User: A lone phenylalanine sits among the many charged side chains of a site on KhpA, a bacterial RNA-binding protein. What does an antibody Fv need to bind there?

The target sequence is: MPRSSDLKGLLEFVVKSLVEEPEKVSMNLAEQEKGLVFELRVSEKDRGRIIGKQGKTIKAIRRVLSAAGSGSGKRIFLELVE

The starting Fv is: VH: EVQLVESGGGLVQPGGSLRLSCAASGFTISYYGIHWVRQAPGKGLEWVGWIYLSVSDTDYADSVKGRFTISADTSKNTAYLQMNSLRAEDTAVYYCARQFDLRFYWGQGTLVTVSS VL: DIQMTQSPSSLSASVGDRVTITCRASQDIYDELAWYQQKPGKAPKLLIYSAASLQSGVPSRFSGSGSGTDFTLTISSLQPEDFATYYCQQLEDNPFTFGQGTKVEIK

Backbone model:
Amino acid sequence: MPRSSDLKGLLEFVVKSLVEEPEKVSMNLAEQEKGLVFELRVSEKDRGRIIGKQGKTIKAIRRVLSAAGSGSGKRIFLELVE
Amino acid sequence: EVQLVESGGGLVQPGGSLRLSCAASGFTISYYGIHWVRQAPGKGLEWVGWIYLSVSDTDYADSVKGRFTISADTSKNTAYLQMNSLRAEDTAVYYCARQFDLRFYWGQGTLVTVSS
Amino acid sequence: DIQMTQSPSSLSASVGDRVTITCRASQDIYDELAWYQQKPGKAPKLLIYSAASLQSGVPSRFSGSGSGTDFTLTISSLQPEDFATYYCQQLEDNPFTFGQGTKVEIK
């Protein structure tokens, strides 16, 4: 079962593989009342690559994150931040 | 500061056409989804459609497909809603909104009245 | 299309009351739901995104909960400025539909 640090690494790898400016990718893990929040920053030019048509790319990433973290006992969120 | 300013609303007869503008400042429109949402007087909010240039995507609500077209001019940082074959039920305040992930940032709206 | 059903359509409440508004989606929308406040003549104002995330600058008396198909907006202690119409919106799939609204009125 992956730990939250393992999930963070997985997400960073996936996101960096999708973007043109991987050096501008950063991810912060925050514990909030609602659960664990992965706060993702990418360059403004790369936001479309992460979101994808009809939001399908970021939704797929969220589904993978949710599935990989289902054993953690916490709700897990991915937020794209400015 | 993120701002969206709609303009171009007014009175138009049924069957007529009108073009709304959504002037953006504080961000580059081609990097975000730009939505149009309308609200008939005393009624709820109805999504009209969107454009997202960087992913080459547009889409429309069934109620306006074939009659409305969303476009953008990146040199003016402005999105447009071209409304053709207008009907009385198209009377509404029209808002544009910038989508950032799961968040909408709204303009102030512009009123379109379709009446004989 | 994903249908969003709000309940109640309207309610009357007093300052200080706890107010709960619900929103139900016709299919799973995960956590892809927003709540808005709208006052007459104004654009909707975002309160809650991602079902439970509080927008910056929004008072902490507002909270959201739920996932899947059932969602709740709670105002823990109603203030005079909170009398407004509230809307939910799903962002799972086009068209990004709204609930019909809940009007919160002073008793």
């Amino acid at each position: 079962m992956p730990r939250s640090s393992d999930l963070k690494g997985l997400l960073e790898f996936v996101v960096k593989s999708l973007v043109e400016e991987p050096e501008k990718v950063s991810m912060n893990l925050a514990e909030q009342e609602k659960g664990l929040v992965f706060e993702l920053r990418v360059s403004e030019k790369d936001r479309g690559r992460i979101i994808g048509k009809q939001g399908k790319t970021i939704k797929a990433i969220r589904r993978v994150l949710s599935a990989a973290g289902s054993g953690s006992g916490k709700r897990i969120f991915l937020e794209l931040v400015e | 500061e993120v701002q969206l300013v709609e303009s171009g609303g007014g009175l138009v007869q049924p069957g007529g056409s009108l073009r709304l503008s959504c002037a953006a400042s504080g961000f580059t429109i081609s990097y975000y989804g730009i939505h149009w949402v309308r609200q008939a007087p005393g009624k709820g909010l109805e999504w009209v459609g969107w454009i997202y240039l960087s992913v080459s995507d547009t889409d429309y609500a069934d109620s306006v497909k074939g009659r409305f077209t969303i476009s953008a001019d990146t040199s003016k940082n402005t999105a447009y809603l071209q409304m053709n074959s207008l009907r009385a039920e198209d009377t509404a305040v029209y808002y544009c909104a910038r989508q950032f992930d799961l968040r909408f940032y709204w303009g102030q709206g512009t009123l379109v009245t379709v009446s004989s | 299309d994903i249908q969003m059903t709000q309940s109640p359509s309207s309610l009357s409440a007093s300052v200080g009351d706890r107010v709960t508004i619900t929103c139900r989606a016709s299919q799973d929308i995960y956590d892809e739901l927003a709540w808005y406040q709208q006052k007459p003549g104004k654009a909707p104002k975002l309160l809650i995104y991602s079902a439970a995330s509080l927008q910056s600058g929004v008072p902490s008396r507002f909270s959201g909960s739920g996932s899947g198909t059932d969602f709740t907006l709670t105002i823990s202690s109603l203030q005079p400025e909170d009398f407004a119409t509230y809307y939910c919106q799903q962002l799972e799939d086009n068209p990004f539909t709204f609930g019909q609204g809940t009007k919160v009125e002073i008793k």

Model: That residue, F77, lies on a strand running on to E79 and L80, while helices present R47, K59, R62 and R63. The structures and outcomes here are a model's predictions, plausible but untested by experiment. H: and L: mark the binder's heavy and light chains, target residues have no prefix, and numbering is sequential along each chain.

User: My colleague thinks H:F100→A binds more poorly than the starting Fv. Is that true?

Model: No, it is predicted to bind more strongly. In CDR-H3, the phenylalanine lies against R47, L80, V81 and E82, whereas alanine reaches only E82. However, H:L102 now meets R62 and H:R103 forms a salt bridge with E79, so less bulk may let the loop settle. This candidate becomes the parent sequence.

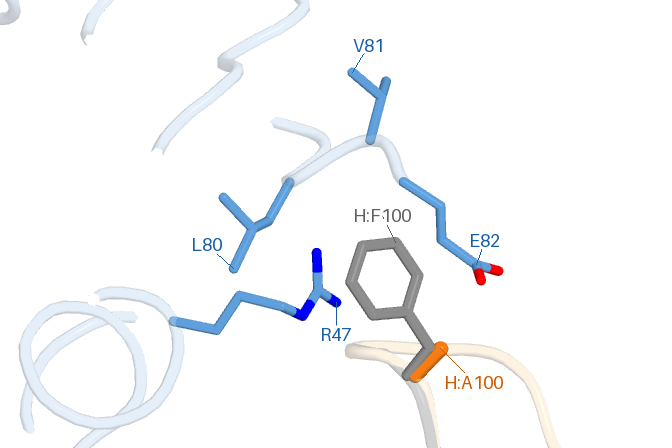
H:F100→A beside R47, L80, V81 and E82, with the old side chain gray, the new one orange and target residues blue. Throughout, dashed lines are the polar contacts of just the one model drawn; the discussion ignores those that don't recur across predictions.

User: Characterise the effect of L:E32→Q.

Model: Neutral: predicted binding is about the same, and the parent sequence stays. The CDR-L1 glutamate rests against K59, while glutamine only grazes R62. The charge here appears dispensable.

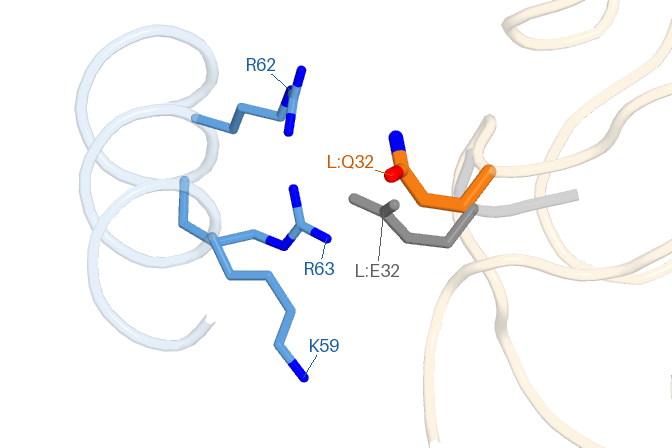
L:E32→Q with K59, R62 and R63.

User: Would H:R98→E, L:Y30→L and L:S53→E together hurt the binder's grip?

Model: Yes, they are expected to weaken it greatly. In the parent sequence, H:R98 pairs with E82, L:Y30 leans on R63 and L:S53 hydrogen-bonds to K34. Repulsion between H:E98 and E82 is plausible, but the candidate cannot be placed reliably, so the cause is uncertain.

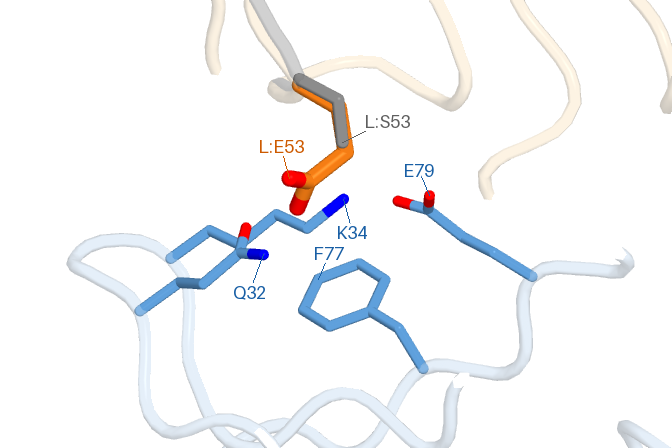
L:S53→E, laid onto the parent sequence's pose, near Q32, K34, F77 and E79.

User: Is H:D101→S a poorer binder, as my colleague believes?

Model: Yes, far poorer in the prediction. This CDR-H3 aspartate makes a salt bridge with R62, nestles against L80 and hydrogen-bonds to its backbone. Serine manages only a hydrogen bond to R62, suggesting that it takes the carboxylate to link helix and strand.

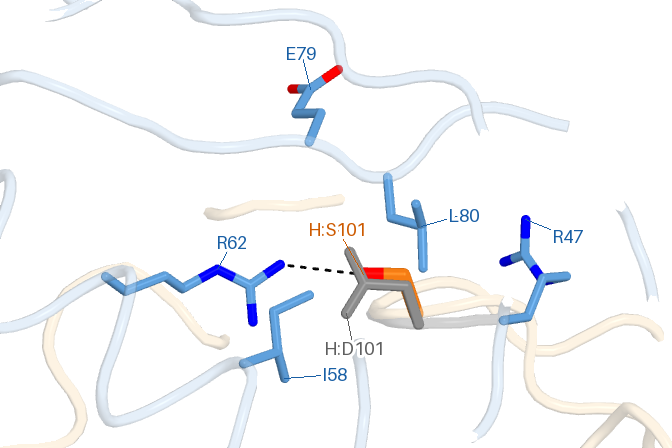
H:D101→S among R47, I58, R62, E79 and L80.

User: How would you characterise H:D101→L?

Model: Unfavourable: modelled binding suffers greatly. Leucine touches I58 and E79 instead of R62 and L80, and CDR-H1 shifts its contacts toward E82. Hydrophobic contact apparently cannot replace the aspartate's polar bonds.

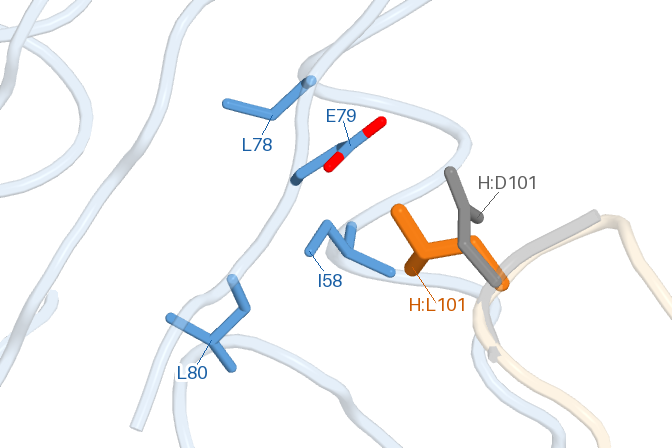
H:D101→L, with the old binder laid onto the new pose, near I58, L78, E79 and L80.

User: Would H:D57→S, L:D31→T and L:S50→T loosen the grip?

Model: Yes, predicted binding weakens. Both threonines contact F77, but H:D57's hydrogen bond to the Q54 backbone and L:D31's salt bridge with R75 disappear, as does L:Y49's bond to E79. Together, these polar losses may outweigh the packing.

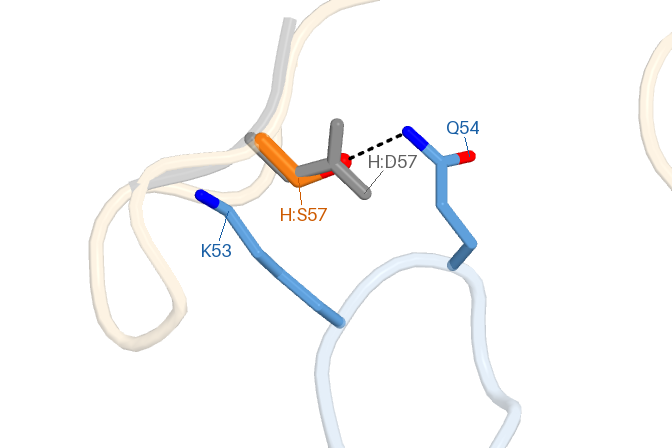
H:D57→S beside K53 and Q54.

User: My colleague expects weaker binding from H:L102→Y. Do you agree?

Model: No, computed binding is comparable. Tyrosine preserves this CDR-H3 leucine's contact with R62 and adds a hydrogen bond, which may merely replace one to water. Leucine stays.

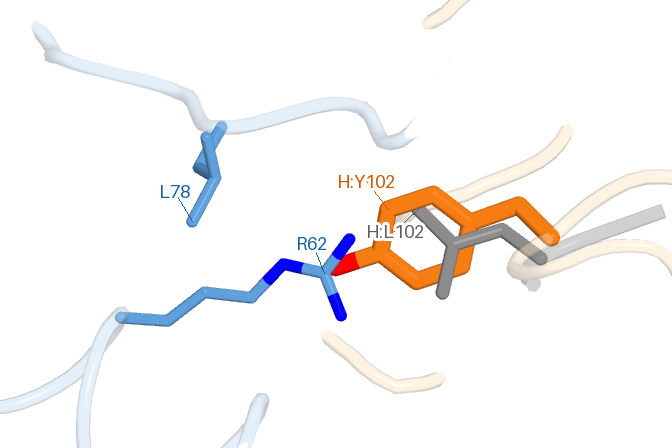
H:L102→Y with R62 and L78.

User: Characterise H:T58→I, L:E32→S and L:A52→V together.

Model: Favourable: predicted binding improves, making this the parent sequence. In CDR-L2, alanine hardly reaches K34, whereas valine fits against both K34 and F77. L:S32 gives up contact with K59, and H:58 has no lasting contact either way. The added hydrophobic packing could help, but no mutation is isolated.

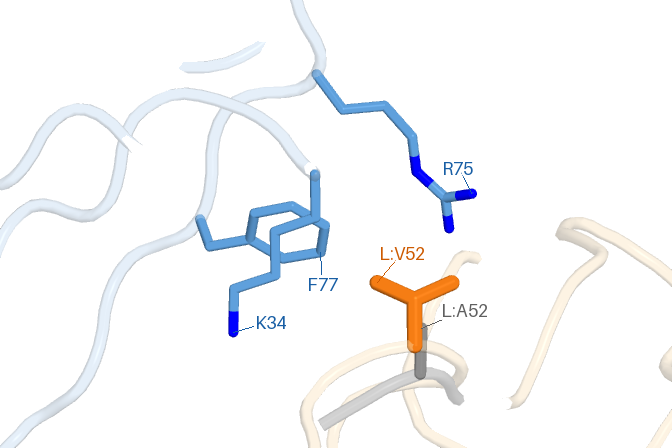
L:A52→V near K34, R75 and F77.

User: Would L:L91→S hurt binding?

Model: No, it is predicted to hold steady. This CDR-L3 leucine has no stable target contact and serine just brushes K59, so little changes. The mutation is not kept.

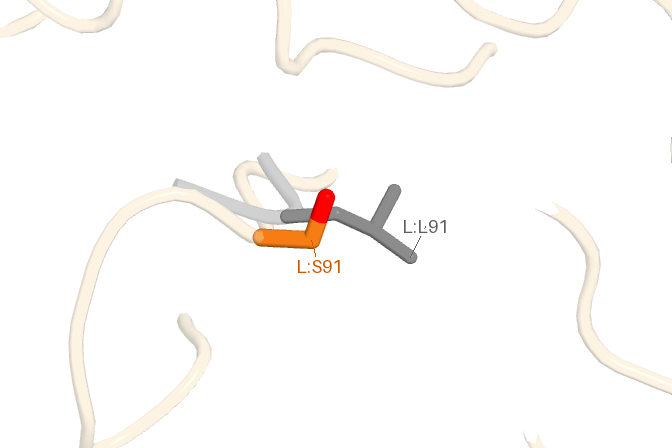
L:L91→S, with no target residue close enough to draw.

User: Does H:F104→I bind less well, as my colleague suspects?

Model: No, modelled binding is similar. Neither side chain at this CDR-H3 position engages the target consistently, and the parent sequence stands.

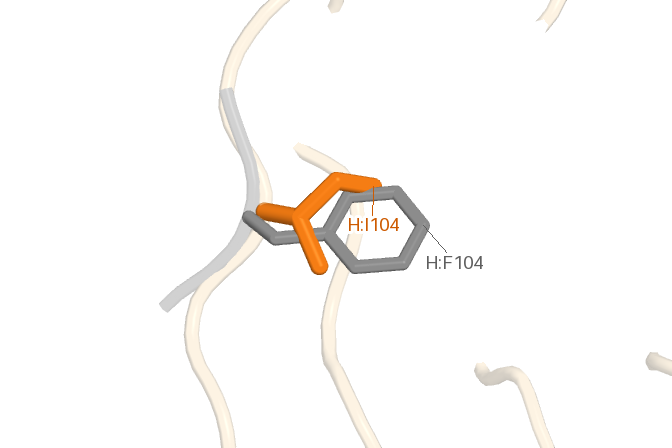
H:F104→I, with no target residue within drawing range.

User: Describe the effect of H:V55→Y, L:V52→T and L:E92→M.

Model: Strongly unfavourable: predicted binding falls sharply. H:Y55 retains valine's contacts with G48, G52 and K53 and adds a bond to the G48 backbone. L:T52 trades F77 for a hydrogen bond to the target's Q32, while L:M92 loses the R63 salt bridge and a backbone bond to K59. The light-chain losses are plausible causes, though tyrosine's bulk could also matter.

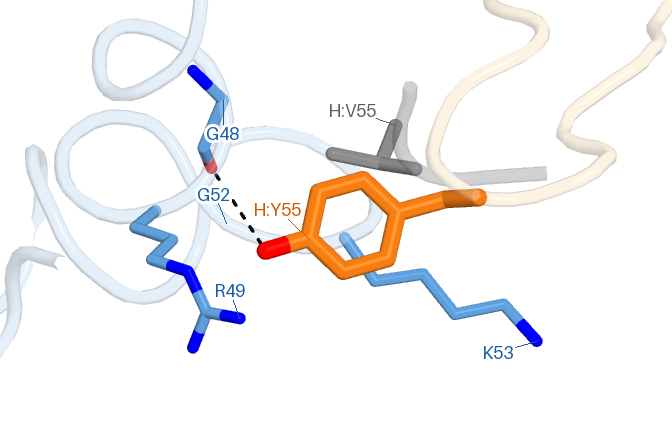
H:V55→Y beside G48, R49, G52 and K53.

User: Would H:Y52→F, H:A100→F and L:V52→A weaken the hold?

Model: Yes, the model predicts so. H:F52 touches I51 just as tyrosine does, but L:A52 lets go of K34 and F77. H:F100 recovers its earlier contacts while H:L102 leaves R62, again suggesting that the ring hinders its neighbours.

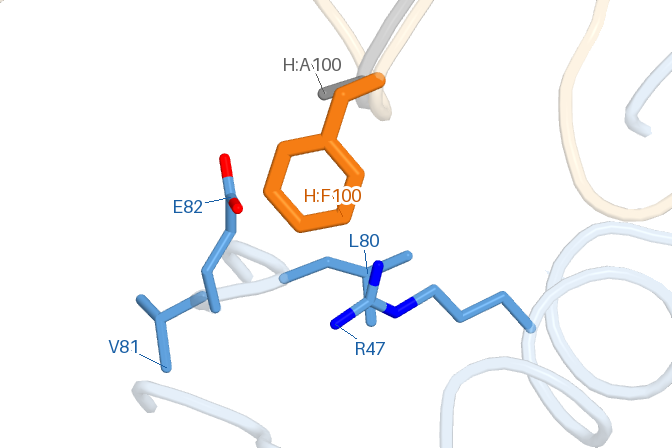
H:A100→F with R47, L80, V81 and E82.

User: My colleague thinks H:G33→I, H:F104→I and H:Y105→M make a poorer binder. Is that so?

Model: No, predicted binding is stronger, and this becomes the parent sequence. None of the new residues steadily touches the target, and H:Y105's hydrogen bond to E82 is lost. In CDR-H2, however, H:W50 gains contact with Q54 and H:Y52 bonds to the G48 backbone. The benefit may be indirect, through repacking within the binder.

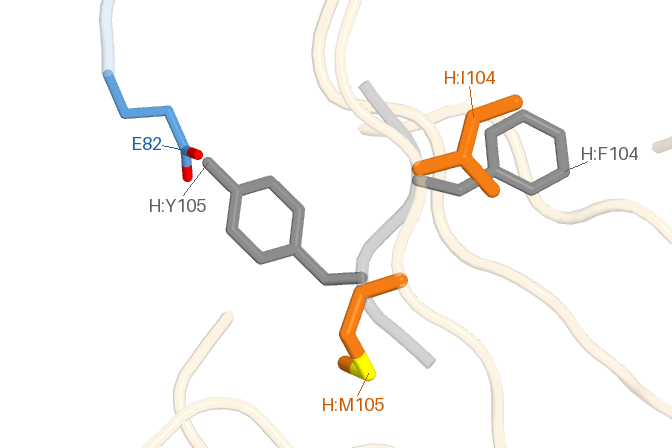
H:Y105→M and H:F104→I, shown with E82.

User: Characterise L:S32→E, L:L33→F and L:V52→A.

Model: Neutral: computed binding hardly moves, so they are not kept. L:A52 only skims K34 and F77, L:F33 stays off the target, and L:Y49 loses E79. Contacts from L:E32 to K59 and L:S50 to F77 may compensate.

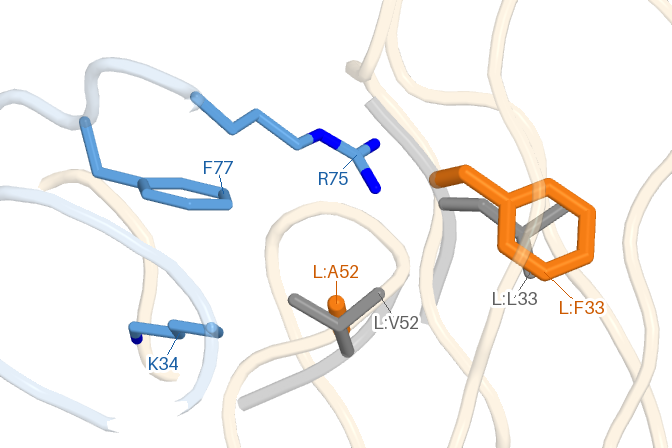
L:V52→A and L:L33→F, shown with K34, R75 and F77.

User: Would L:S53→D harm the grip?

Model: No, it is expected to hold steady. A salt bridge replaces this CDR-L2 serine's hydrogen bond to K34, perhaps offset by lost bonds from L:Y49 to E79 and L:G66 to R75. Serine stays.

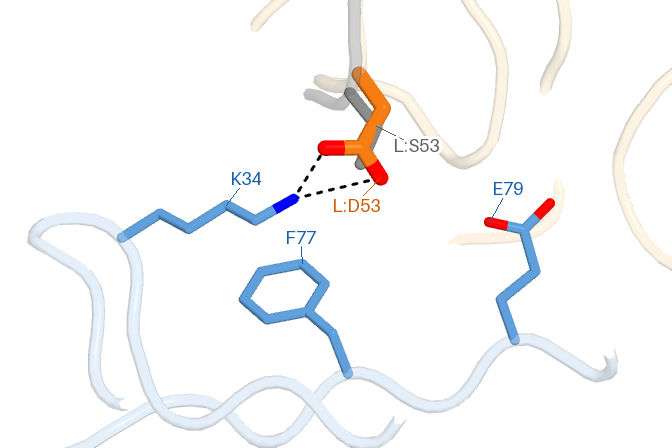
L:S53→D near K34, F77 and E79.

User: Do H:Y31→V, H:Y32→Q and L:D31→W reduce binding, as my colleague supposes?

Model: Yes, the prediction agrees. In CDR-H1, valine keeps E44 but loses K45, and glutamine gives up the hydrogen bond to E44 and close contact with R47. L:W31 exchanges the R75 salt bridge for contact with F77. The tyrosines' broad faces may suit these long charged side chains, though the effects cannot be separated.

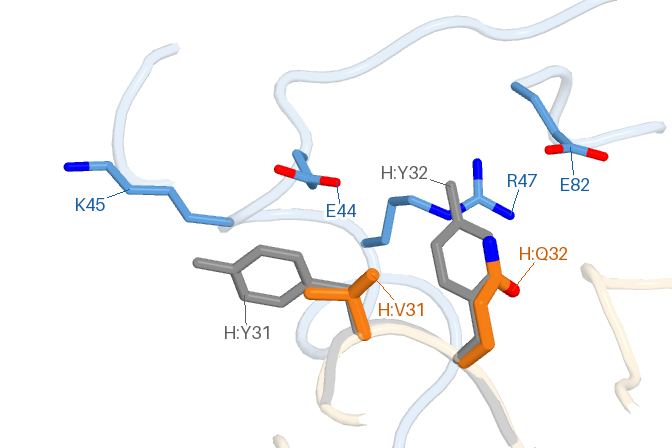
H:Y31→V and H:Y32→Q with E44, K45, R47 and E82.

User: What is the effect of H:S56→D, L:D31→S and L:L91→S?

Model: Neutral: modelled binding is essentially unaltered, and the parent sequence remains. H:56 still only grazes K53, and L:S31 holds R75 by a hydrogen bond in place of a salt bridge. L:91 bonds to K59 through its backbone, which serine can also do.

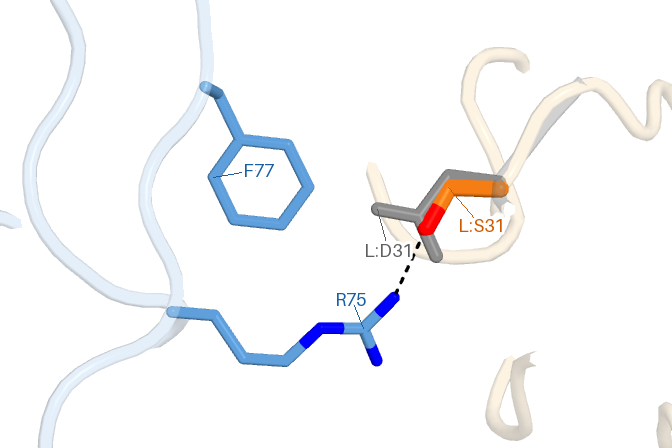
L:D31→S beside R75 and F77.

User: Would L:D31→Y hurt binding?

Model: No, predicted binding stays level, and aspartate is retained. Tyrosine abandons the R75 salt bridge and lies against F77, apparently an even trade.

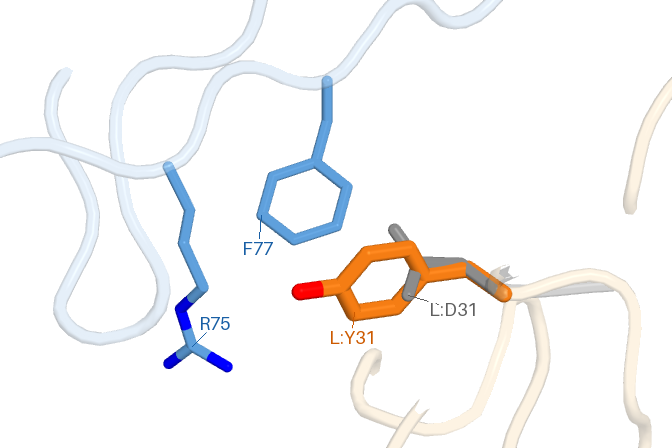
L:D31→Y with R75 and F77.

User: Which candidate is best overall?

Model: The one carrying H:G33→I, H:T58→I, H:F100→A, H:F104→I, H:Y105→M, L:E32→S and L:A52→V. It is predicted to bind far better than the starting Fv, with a confidently modelled interface.

Its sequence is: VH: EVQLVESGGGLVQPGGSLRLSCAASGFTISYYIIHWVRQAPGKGLEWVGWIYLSVSDIDYADSVKGRFTISADTSKNTAYLQMNSLRAEDTAVYYCARQADLRIMWGQGTLVTVSS VL: DIQMTQSPSSLSASVGDRVTITCRASQDIYDSLAWYQQKPGKAPKLLIYSAVSLQSGVPSRFSGSGSGTDFTLTISSLQPEDFATYYCQQLEDNPFTFGQGTKVEIK

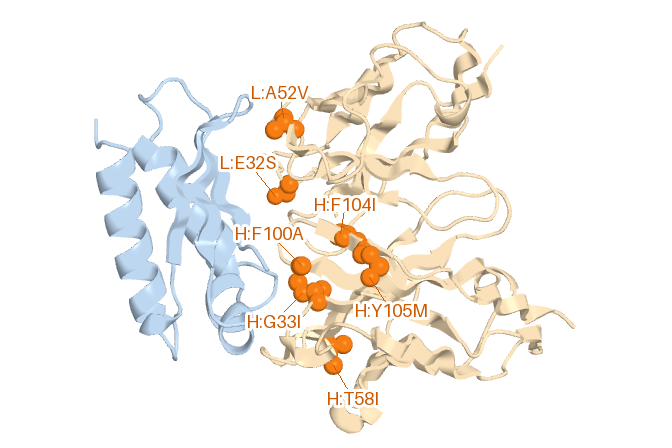
The final complex, with the target pale blue, the binder pale orange and side chains that differ from the start as orange spheres.

User: What does this target want from a binder?

Model: The predictions most clearly favour aspartate at H:101, joining R62 to the L80 backbone, beside a small residue at H:100. Single mutations support both.

Around them, the favoured design matches charges: H:R98 with E82, H:R103 with E79 and L:E92 with R63. Tyrosines at H:31, H:32 and H:52 cover the stretch from E44 to I51, H:D57 bonds to the Q54 backbone, and a compact hydrophobic residue at L:52 meets K34 and F77. These preferences are less certain, resting on contacts and grouped mutations. L:31, L:32, L:53, L:91 and H:102 each tolerate some change.

The predictions argue against removing the H:101 carboxylate, restoring the ring at H:100, or stripping several polar contacts at once. They also favour judging a mutation by its effect on the whole interface, since an extra hydrogen bond or salt bridge need not improve modelled binding.